# Nanobody substitutions against a Fibrobacter intestinalis HPt domain-containing protein

The starting design was a 124-residue nanobody whose three CDR loops sat against helices of an HPt domain-containing protein from Fibrobacter intestinalis. All structures and binding outcomes here were predicted by computation, not measured.

Target sequence: MLSLLERFLNKFAADRSIYEQLVKSLAEKDAKGALAASHSLKGMTANLSMLKLSELFARQVAFFRTDRFEEASAMMPEIDDEFHRMIVLIEE

Starting design: QVQLVESGGGLVQAGGSLRLSCAASGRTFGTYTMGWFRQAPGKEREFVAAINRLLDVTYYADSVKGRFTISRDNAKNTVYLQMNSLKPEDTAVYYCAAGRRLYGGYREEDMDYWGQGTQVTVSS

Numbering is sequential along each chain rather than by an antibody scheme, and residues are the binder's unless marked as the target's.

In CDR1, Phe29 rested against target Arg16 and Tyr32 hydrogen-bonded to target Glu20. Leu54 and Leu55 of CDR2 gathered around target Val23 with Leu102 and Tyr103 of CDR3, both of which also made backbone hydrogen bonds to target Asp80. Arg100 and Arg101 formed salt bridges with target Glu91 and Asp81, respectively.

## Variant 1

Arg100 to Lys left the design about as likely to bind, by the model, and was not kept. Lysine preserved the positive charge and the salt bridge with target Glu91, although it lay near the like charge of target Arg16.

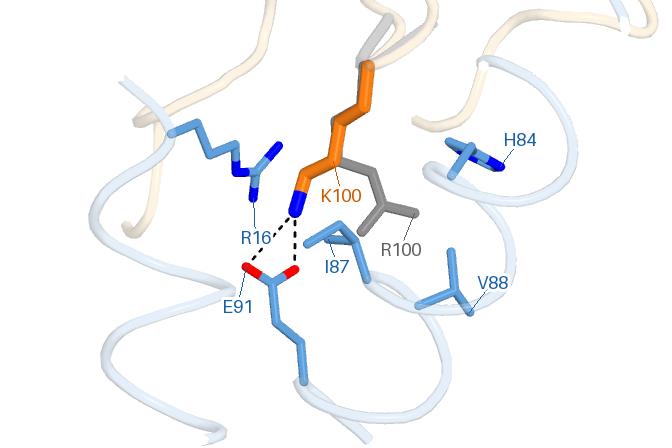
Arg100 to Lys near target Arg16 and Glu91, with the old side chain gray, the new one orange and target residues blue. Only one of the repeated predictions is pictured each time, with dashes for its possible hydrogen bonds; the text counts only contacts that most of the models share.

## Variant 2

Arg53 to His, Leu54 to Tyr and Leu102 to His made predicted binding far less likely. Arg53 had no stable contact, but both leucines had touched target Val23, where rings may fit poorly. No reliable pose emerged to check this.

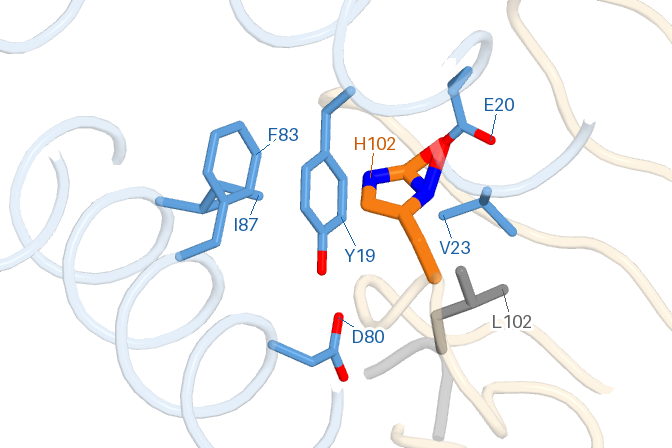
Leu102 to His near target Tyr19, Val23 and Asp80.

## Variant 3

With Gly30 to Glu, Arg100 to Ser and Leu102 to Pro, the model found binding far less likely and gave no dependable pose. Serine cannot form the salt bridge to target Glu91, and proline lacks an amide hydrogen, possibly costing the backbone bond to target Asp80.

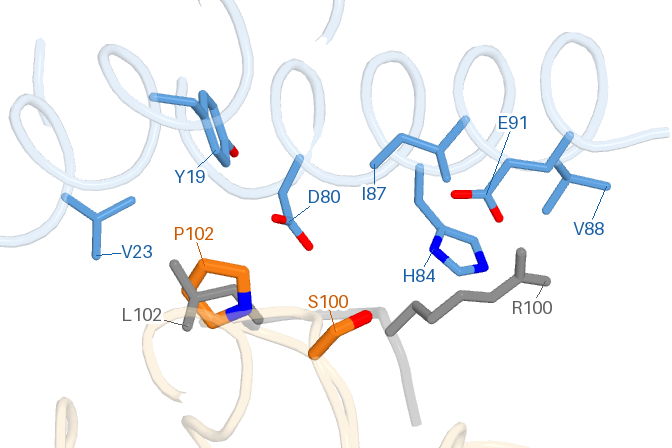
Leu102 to Pro and Arg100 to Ser, with target Val23, Asp80 and Glu91.

## Variant 4

Tyr32 to Ile and Tyr103 to Trp made little difference to predicted binding and were not kept. Ile32 lost the hydrogen bond to target Glu20, while Trp103 reached target Leu26. Both backbone bonds to target Asp80 disappeared, but Asp112 gained a hydrogen bond to target His84, so gains may have offset losses.

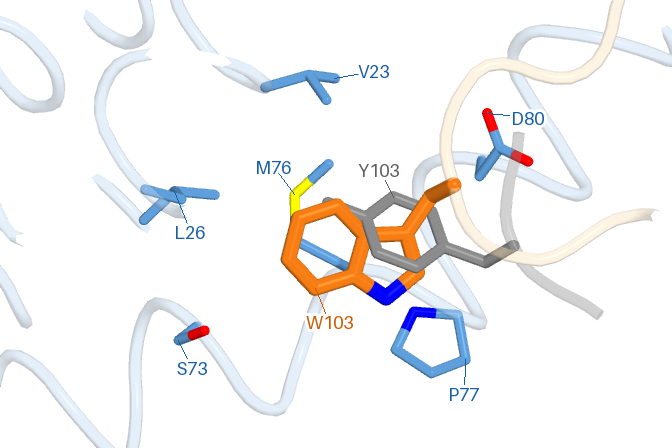
Tyr103 to Trp among target Val23, Leu26, Met76 and Asp80.

## Variant 5

Gly30 to Phe, Arg101 to Leu and Asp112 to Asn gave a design far less likely to bind, by the model. Its placement was uncertain, but leucine could replace neither the salt bridge from Arg101 to target Asp81 nor its hydrogen bond to target His84, which may have contributed.

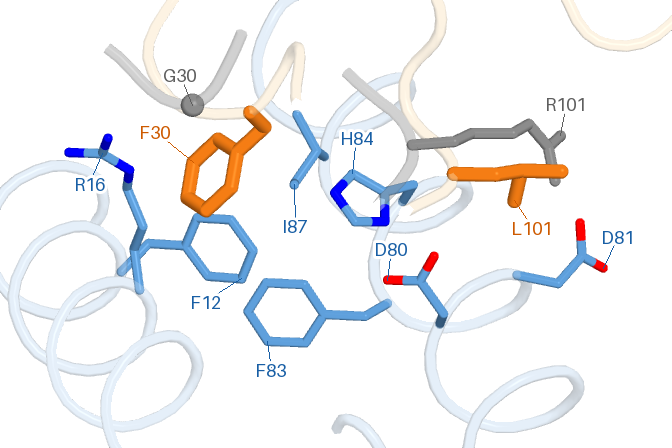
Gly30 to Phe and Arg101 to Leu, with target Arg16, Asp81 and His84.

## Variant 6

After Arg27 to His and Asp112 to Thr, modelled binding was far less likely, with no trustworthy pose. Arg27 had made no lasting contact and Asp112 had only grazed target His84, so the contacts did not explain the drop.

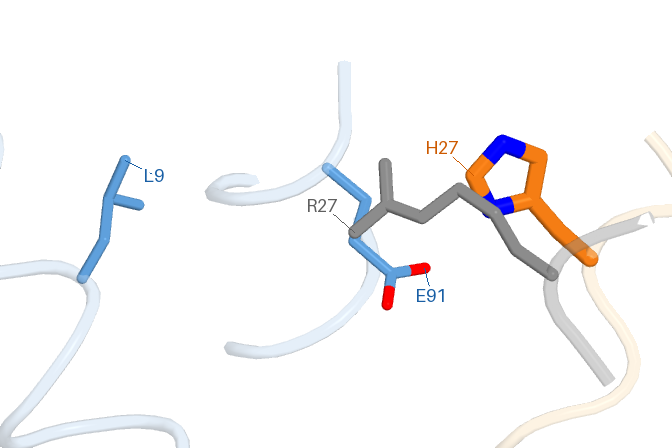
Arg27 to His, with target Leu9 and Glu91.

## Variant 7

The model rated Gly30 to Asp with Leu102 to His far less likely to bind and could not place it reliably. As in variant 2, a polar ring replaced the leucine beside target Val23, though losing the flexible glycine near target Arg16 could also have mattered.

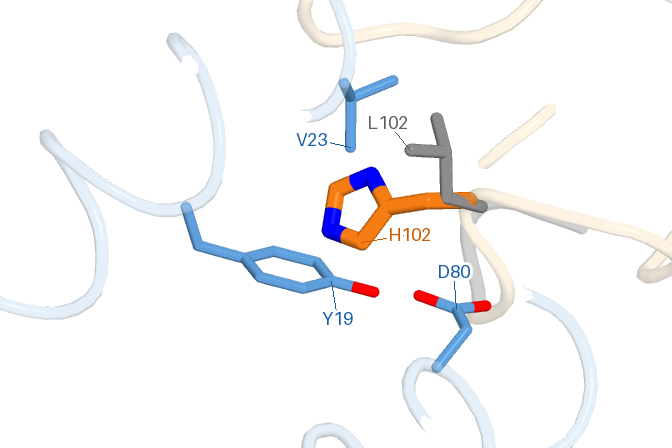
Leu102 to His beside target Tyr19, Val23 and Asp80.

## Variant 8

Gly30 to Val, Leu54 to His and Tyr103 to Phe sharply lowered the predicted likelihood of binding. Leu54 and Tyr103 had both helped cover target Val23, and that cluster may have been disturbed, but the new pose was too uncertain to tell.

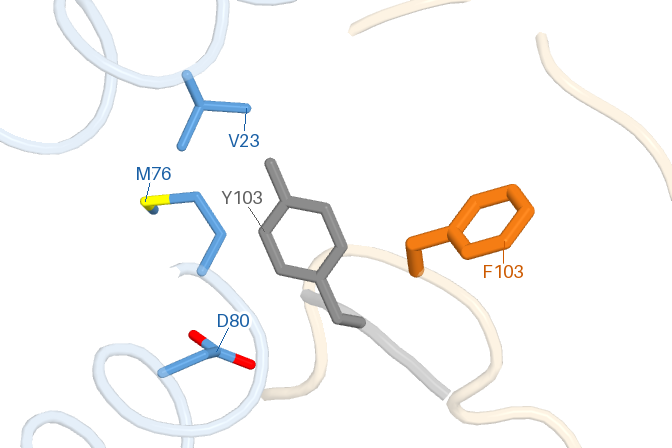
Tyr103 to Phe, laid onto the earlier design's pose, with target Val23, Met76 and Asp80.

## Variant 9

Combining Tyr32 to Trp, Arg100 to Asn and Asp112 to Gln made binding far less likely in the model, which settled on no pose. Replacing the partners of target Glu20 and Glu91 at once was a plausible cause.

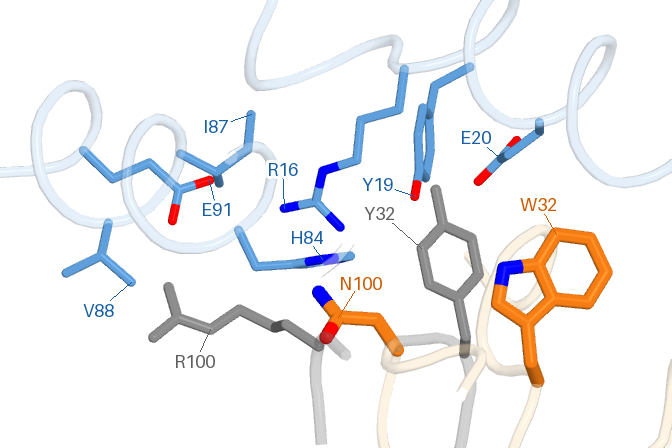
Arg100 to Asn and Tyr32 to Trp, with target Glu20, His84 and Glu91.

## Variant 10

Leu102 to Tyr with Tyr103 to Ala was predicted to be far less likely to bind. No pose was convincing, but alanine removed the ring that had lain against target Val23, Met76 and Asp80, and a tyrosine one position earlier apparently could not compensate.

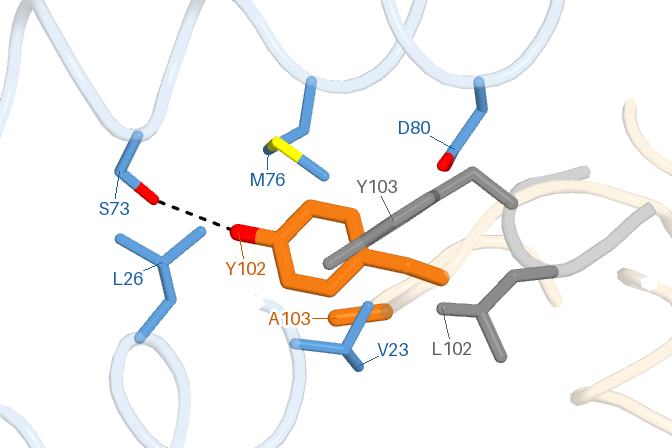
Leu102 to Tyr and Tyr103 to Ala near target Val23, Met76 and Asp80.

## Variant 11

Tyr32 to Leu and Leu102 to Arg left the design far less likely to bind, by the model, and its pose unresolved. Tyr32 had hydrogen-bonded to target Glu20, but variant 4 tolerated losing that bond, so a charge beside nonpolar target Val23 seemed the likelier cause.

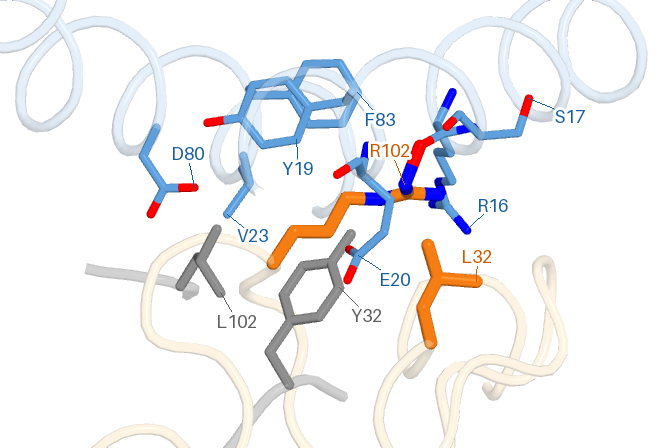
Leu102 to Arg and Tyr32 to Leu near target Glu20, Val23 and Asp80.

## Variant 12

Arg100 to Tyr and Arg101 to Lys made the design more likely to bind, by the model, and it replaced the start as the running best. Tyr100 gave up the salt bridge to target Glu91 and lay against target His84 and Ile87. Lys101 kept the bridge to target Asp81, and Asp112 gained a hydrogen bond to target His84 as position 101 lost one. A broad ring may suit this helix face better than a flexible charged chain, though neither substitution was tested alone.

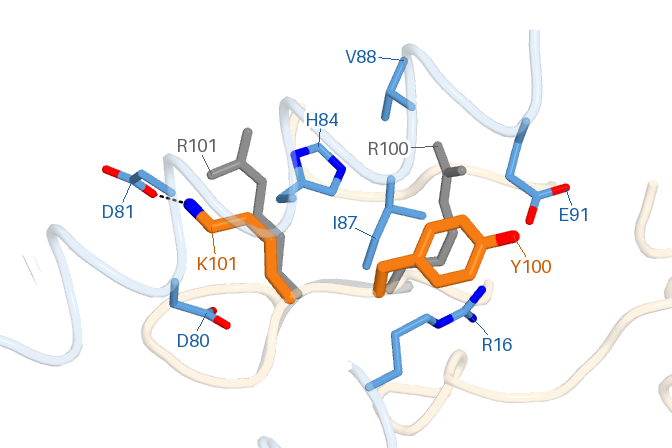
Arg100 to Tyr and Arg101 to Lys, with target Asp81, His84, Ile87 and Glu91.

## Variant 13

Phe29 to Ser alone raised the predicted likelihood of binding and was carried forward. In the preceding running best, Phe29 had leaned on target Arg16, Ser17 and Glu20, whereas serine kept only the backbone hydrogen bond to target Arg16. The contacts did not explain the gain, although a small polar residue may suit this polar patch.

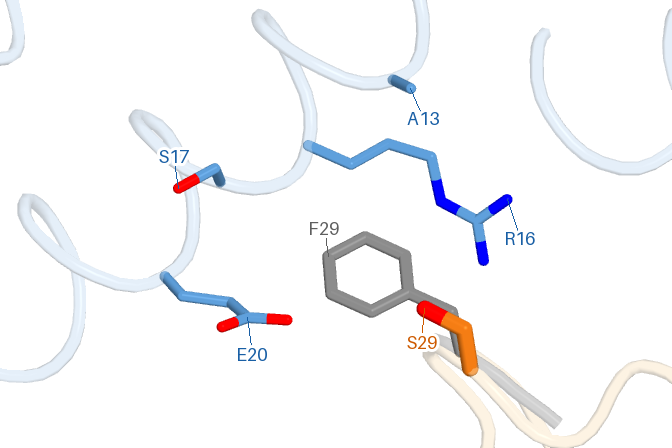
Phe29 to Ser near target Arg16, Ser17 and Glu20.

## Variant 14

With Tyr100 to Ser, Lys101 to Arg and Glu108 to Pro, predicted binding was less likely than for the running best. Ser100 hydrogen-bonded to target His84 but offered no ring to cover it, a possible cause. Arg101 still paired with target Asp81, and position 108 stayed out of steady contact. Also lost were the Ser29 bond to target Arg16 and a salt bridge that Arg27 had by then formed with target Glu91.

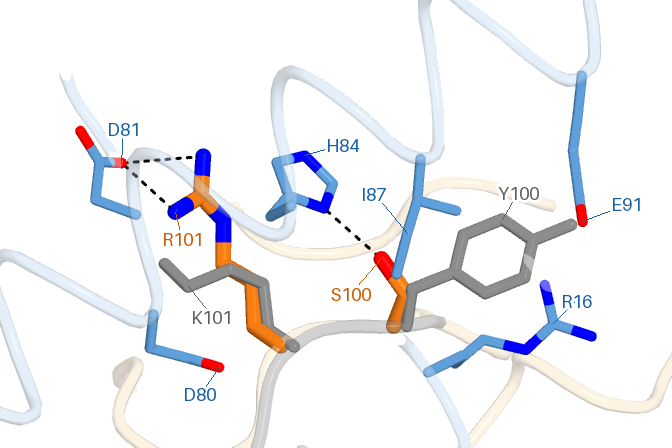
Lys101 to Arg and Tyr100 to Ser, with target Asp81, His84 and Ile87.

## Variant 15

The model judged Thr31 to Val, Tyr100 to Gly and Lys101 to Arg together less likely to bind. Gly100 scarcely reached target His84 and lost target Ile87, while Arg101 held its salt bridge and position 31 remained disengaged. Arg27 again lost target Glu91, and contacts with target Arg16 were rearranged. The missing ring was again a suspect, but both variants also carried Arg101.

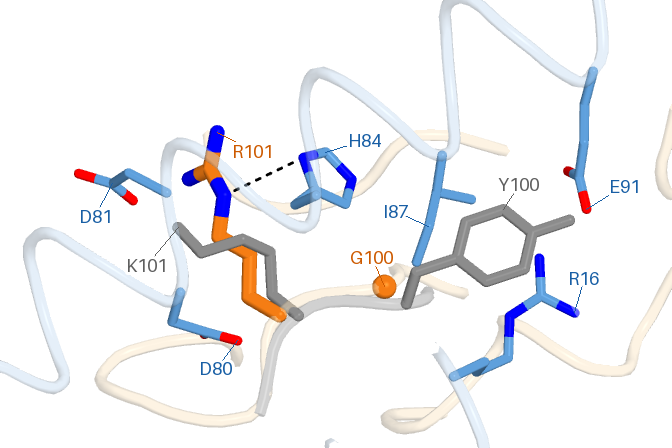
Lys101 to Arg and Tyr100 to Gly, with target Asp81, His84 and Ile87.

## Variant 16

Met34 to Thr, Leu54 to Ile and Leu102 to Ile produced a design more likely to bind, by the model, and it became the running best. Both isoleucines kept the leucines' partners, including target Val23 and, for position 102, target Tyr19 and Asp80. Position 34 made no stable contact before or after. Gly30 took over the backbone bond to target Arg16, Tyr32 added a hydrogen bond there, and Tyr100 reached target Glu91. The beta-branched side chains may have adjusted the loops, but none could be credited alone.

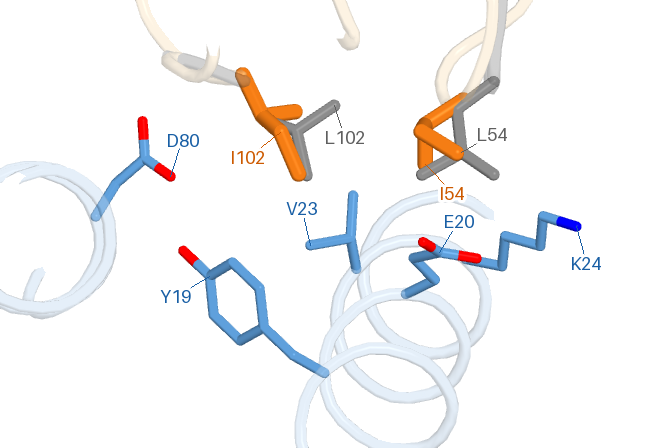
Leu102 to Ile and Leu54 to Ile around target Tyr19, Val23 and Lys24.

## Variant 17

Tyr100 to Asp and Ile102 to Glu made modelled binding far less likely and left no credible pose. Acids replaced side chains that had covered target Ile87 and Val23, and they may have been repelled by target Glu91 and Asp80.

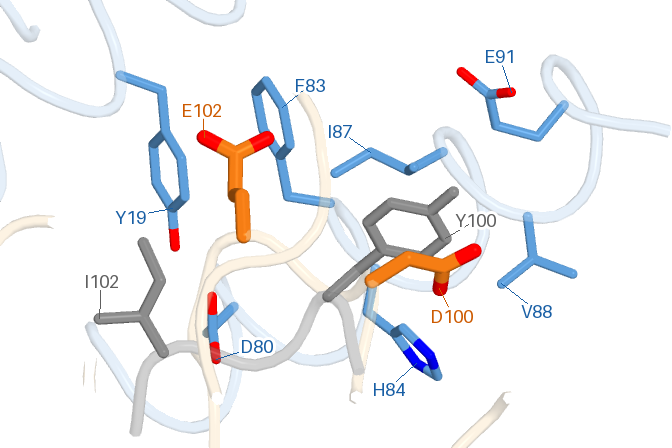
Ile102 to Glu and Tyr100 to Asp, laid onto the earlier design's pose, with target Asp80, His84 and Glu91.

## Variant 18

After Ile54 to Leu, Tyr100 to His and Lys101 to Arg, the design was far less likely to bind, by the model. Leu54 kept the same partners, but His100 touched only target His84, and Arg101 retained only its salt bridge to target Asp81. Gly30 and Tyr32 also lost their hydrogen bonds to target Arg16, so losses in two loops probably added up.

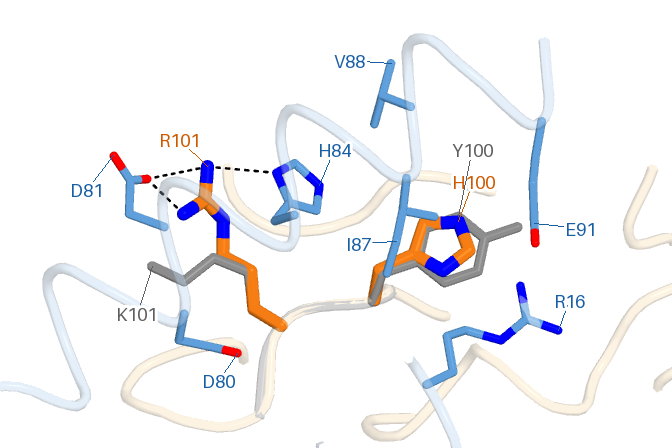
Tyr100 to His and Lys101 to Arg, with target Asp81, His84, Ile87 and Glu91.

## The final design and what the target favored

Variant 16 was the overall best, predicted to be far more likely to bind than the start. It carried Phe29 to Ser, Met34 to Thr, Leu54 to Ile, Arg100 to Tyr, Arg101 to Lys and Leu102 to Ile.

Final design: QVQLVESGGGLVQAGGSLRLSCAASGRTSGTYTTGWFRQAPGKEREFVAAINRILDVTYYADSVKGRFTISRDNAKNTVYLQMNSLKPEDTAVYYCAAGYKIYGGYREEDMDYWGQGTQVTVSS

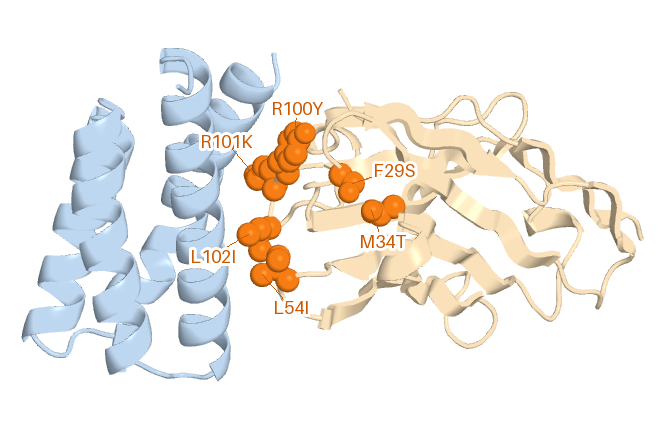
The final complex, with the target pale blue, the binder pale orange and side chains that differ from the start as orange spheres.

The predictions favored a nonpolar cluster around target Val23, with aliphatic side chains at 54, 55 and 102 and an aromatic ring at 103, alongside backbone bonds to target Asp80. They also favored tyrosine at 100 across target His84, Ile87 and Glu91, and a positive charge at 101, lysine in the best design, against target Asp81. Serine was preferred to phenylalanine at 29. Gly30, Tyr32 and Asp112 completed the interface with hydrogen bonds to target Arg16, Glu20 and His84.

The predictions argued against charged residues, aromatic rings or proline at 102, alanine at 103, small or acidic residues or histidine at 100, and replacing Gly30 or Asp112. All of those came with other substitutions, so the case against any one of them remained an inference.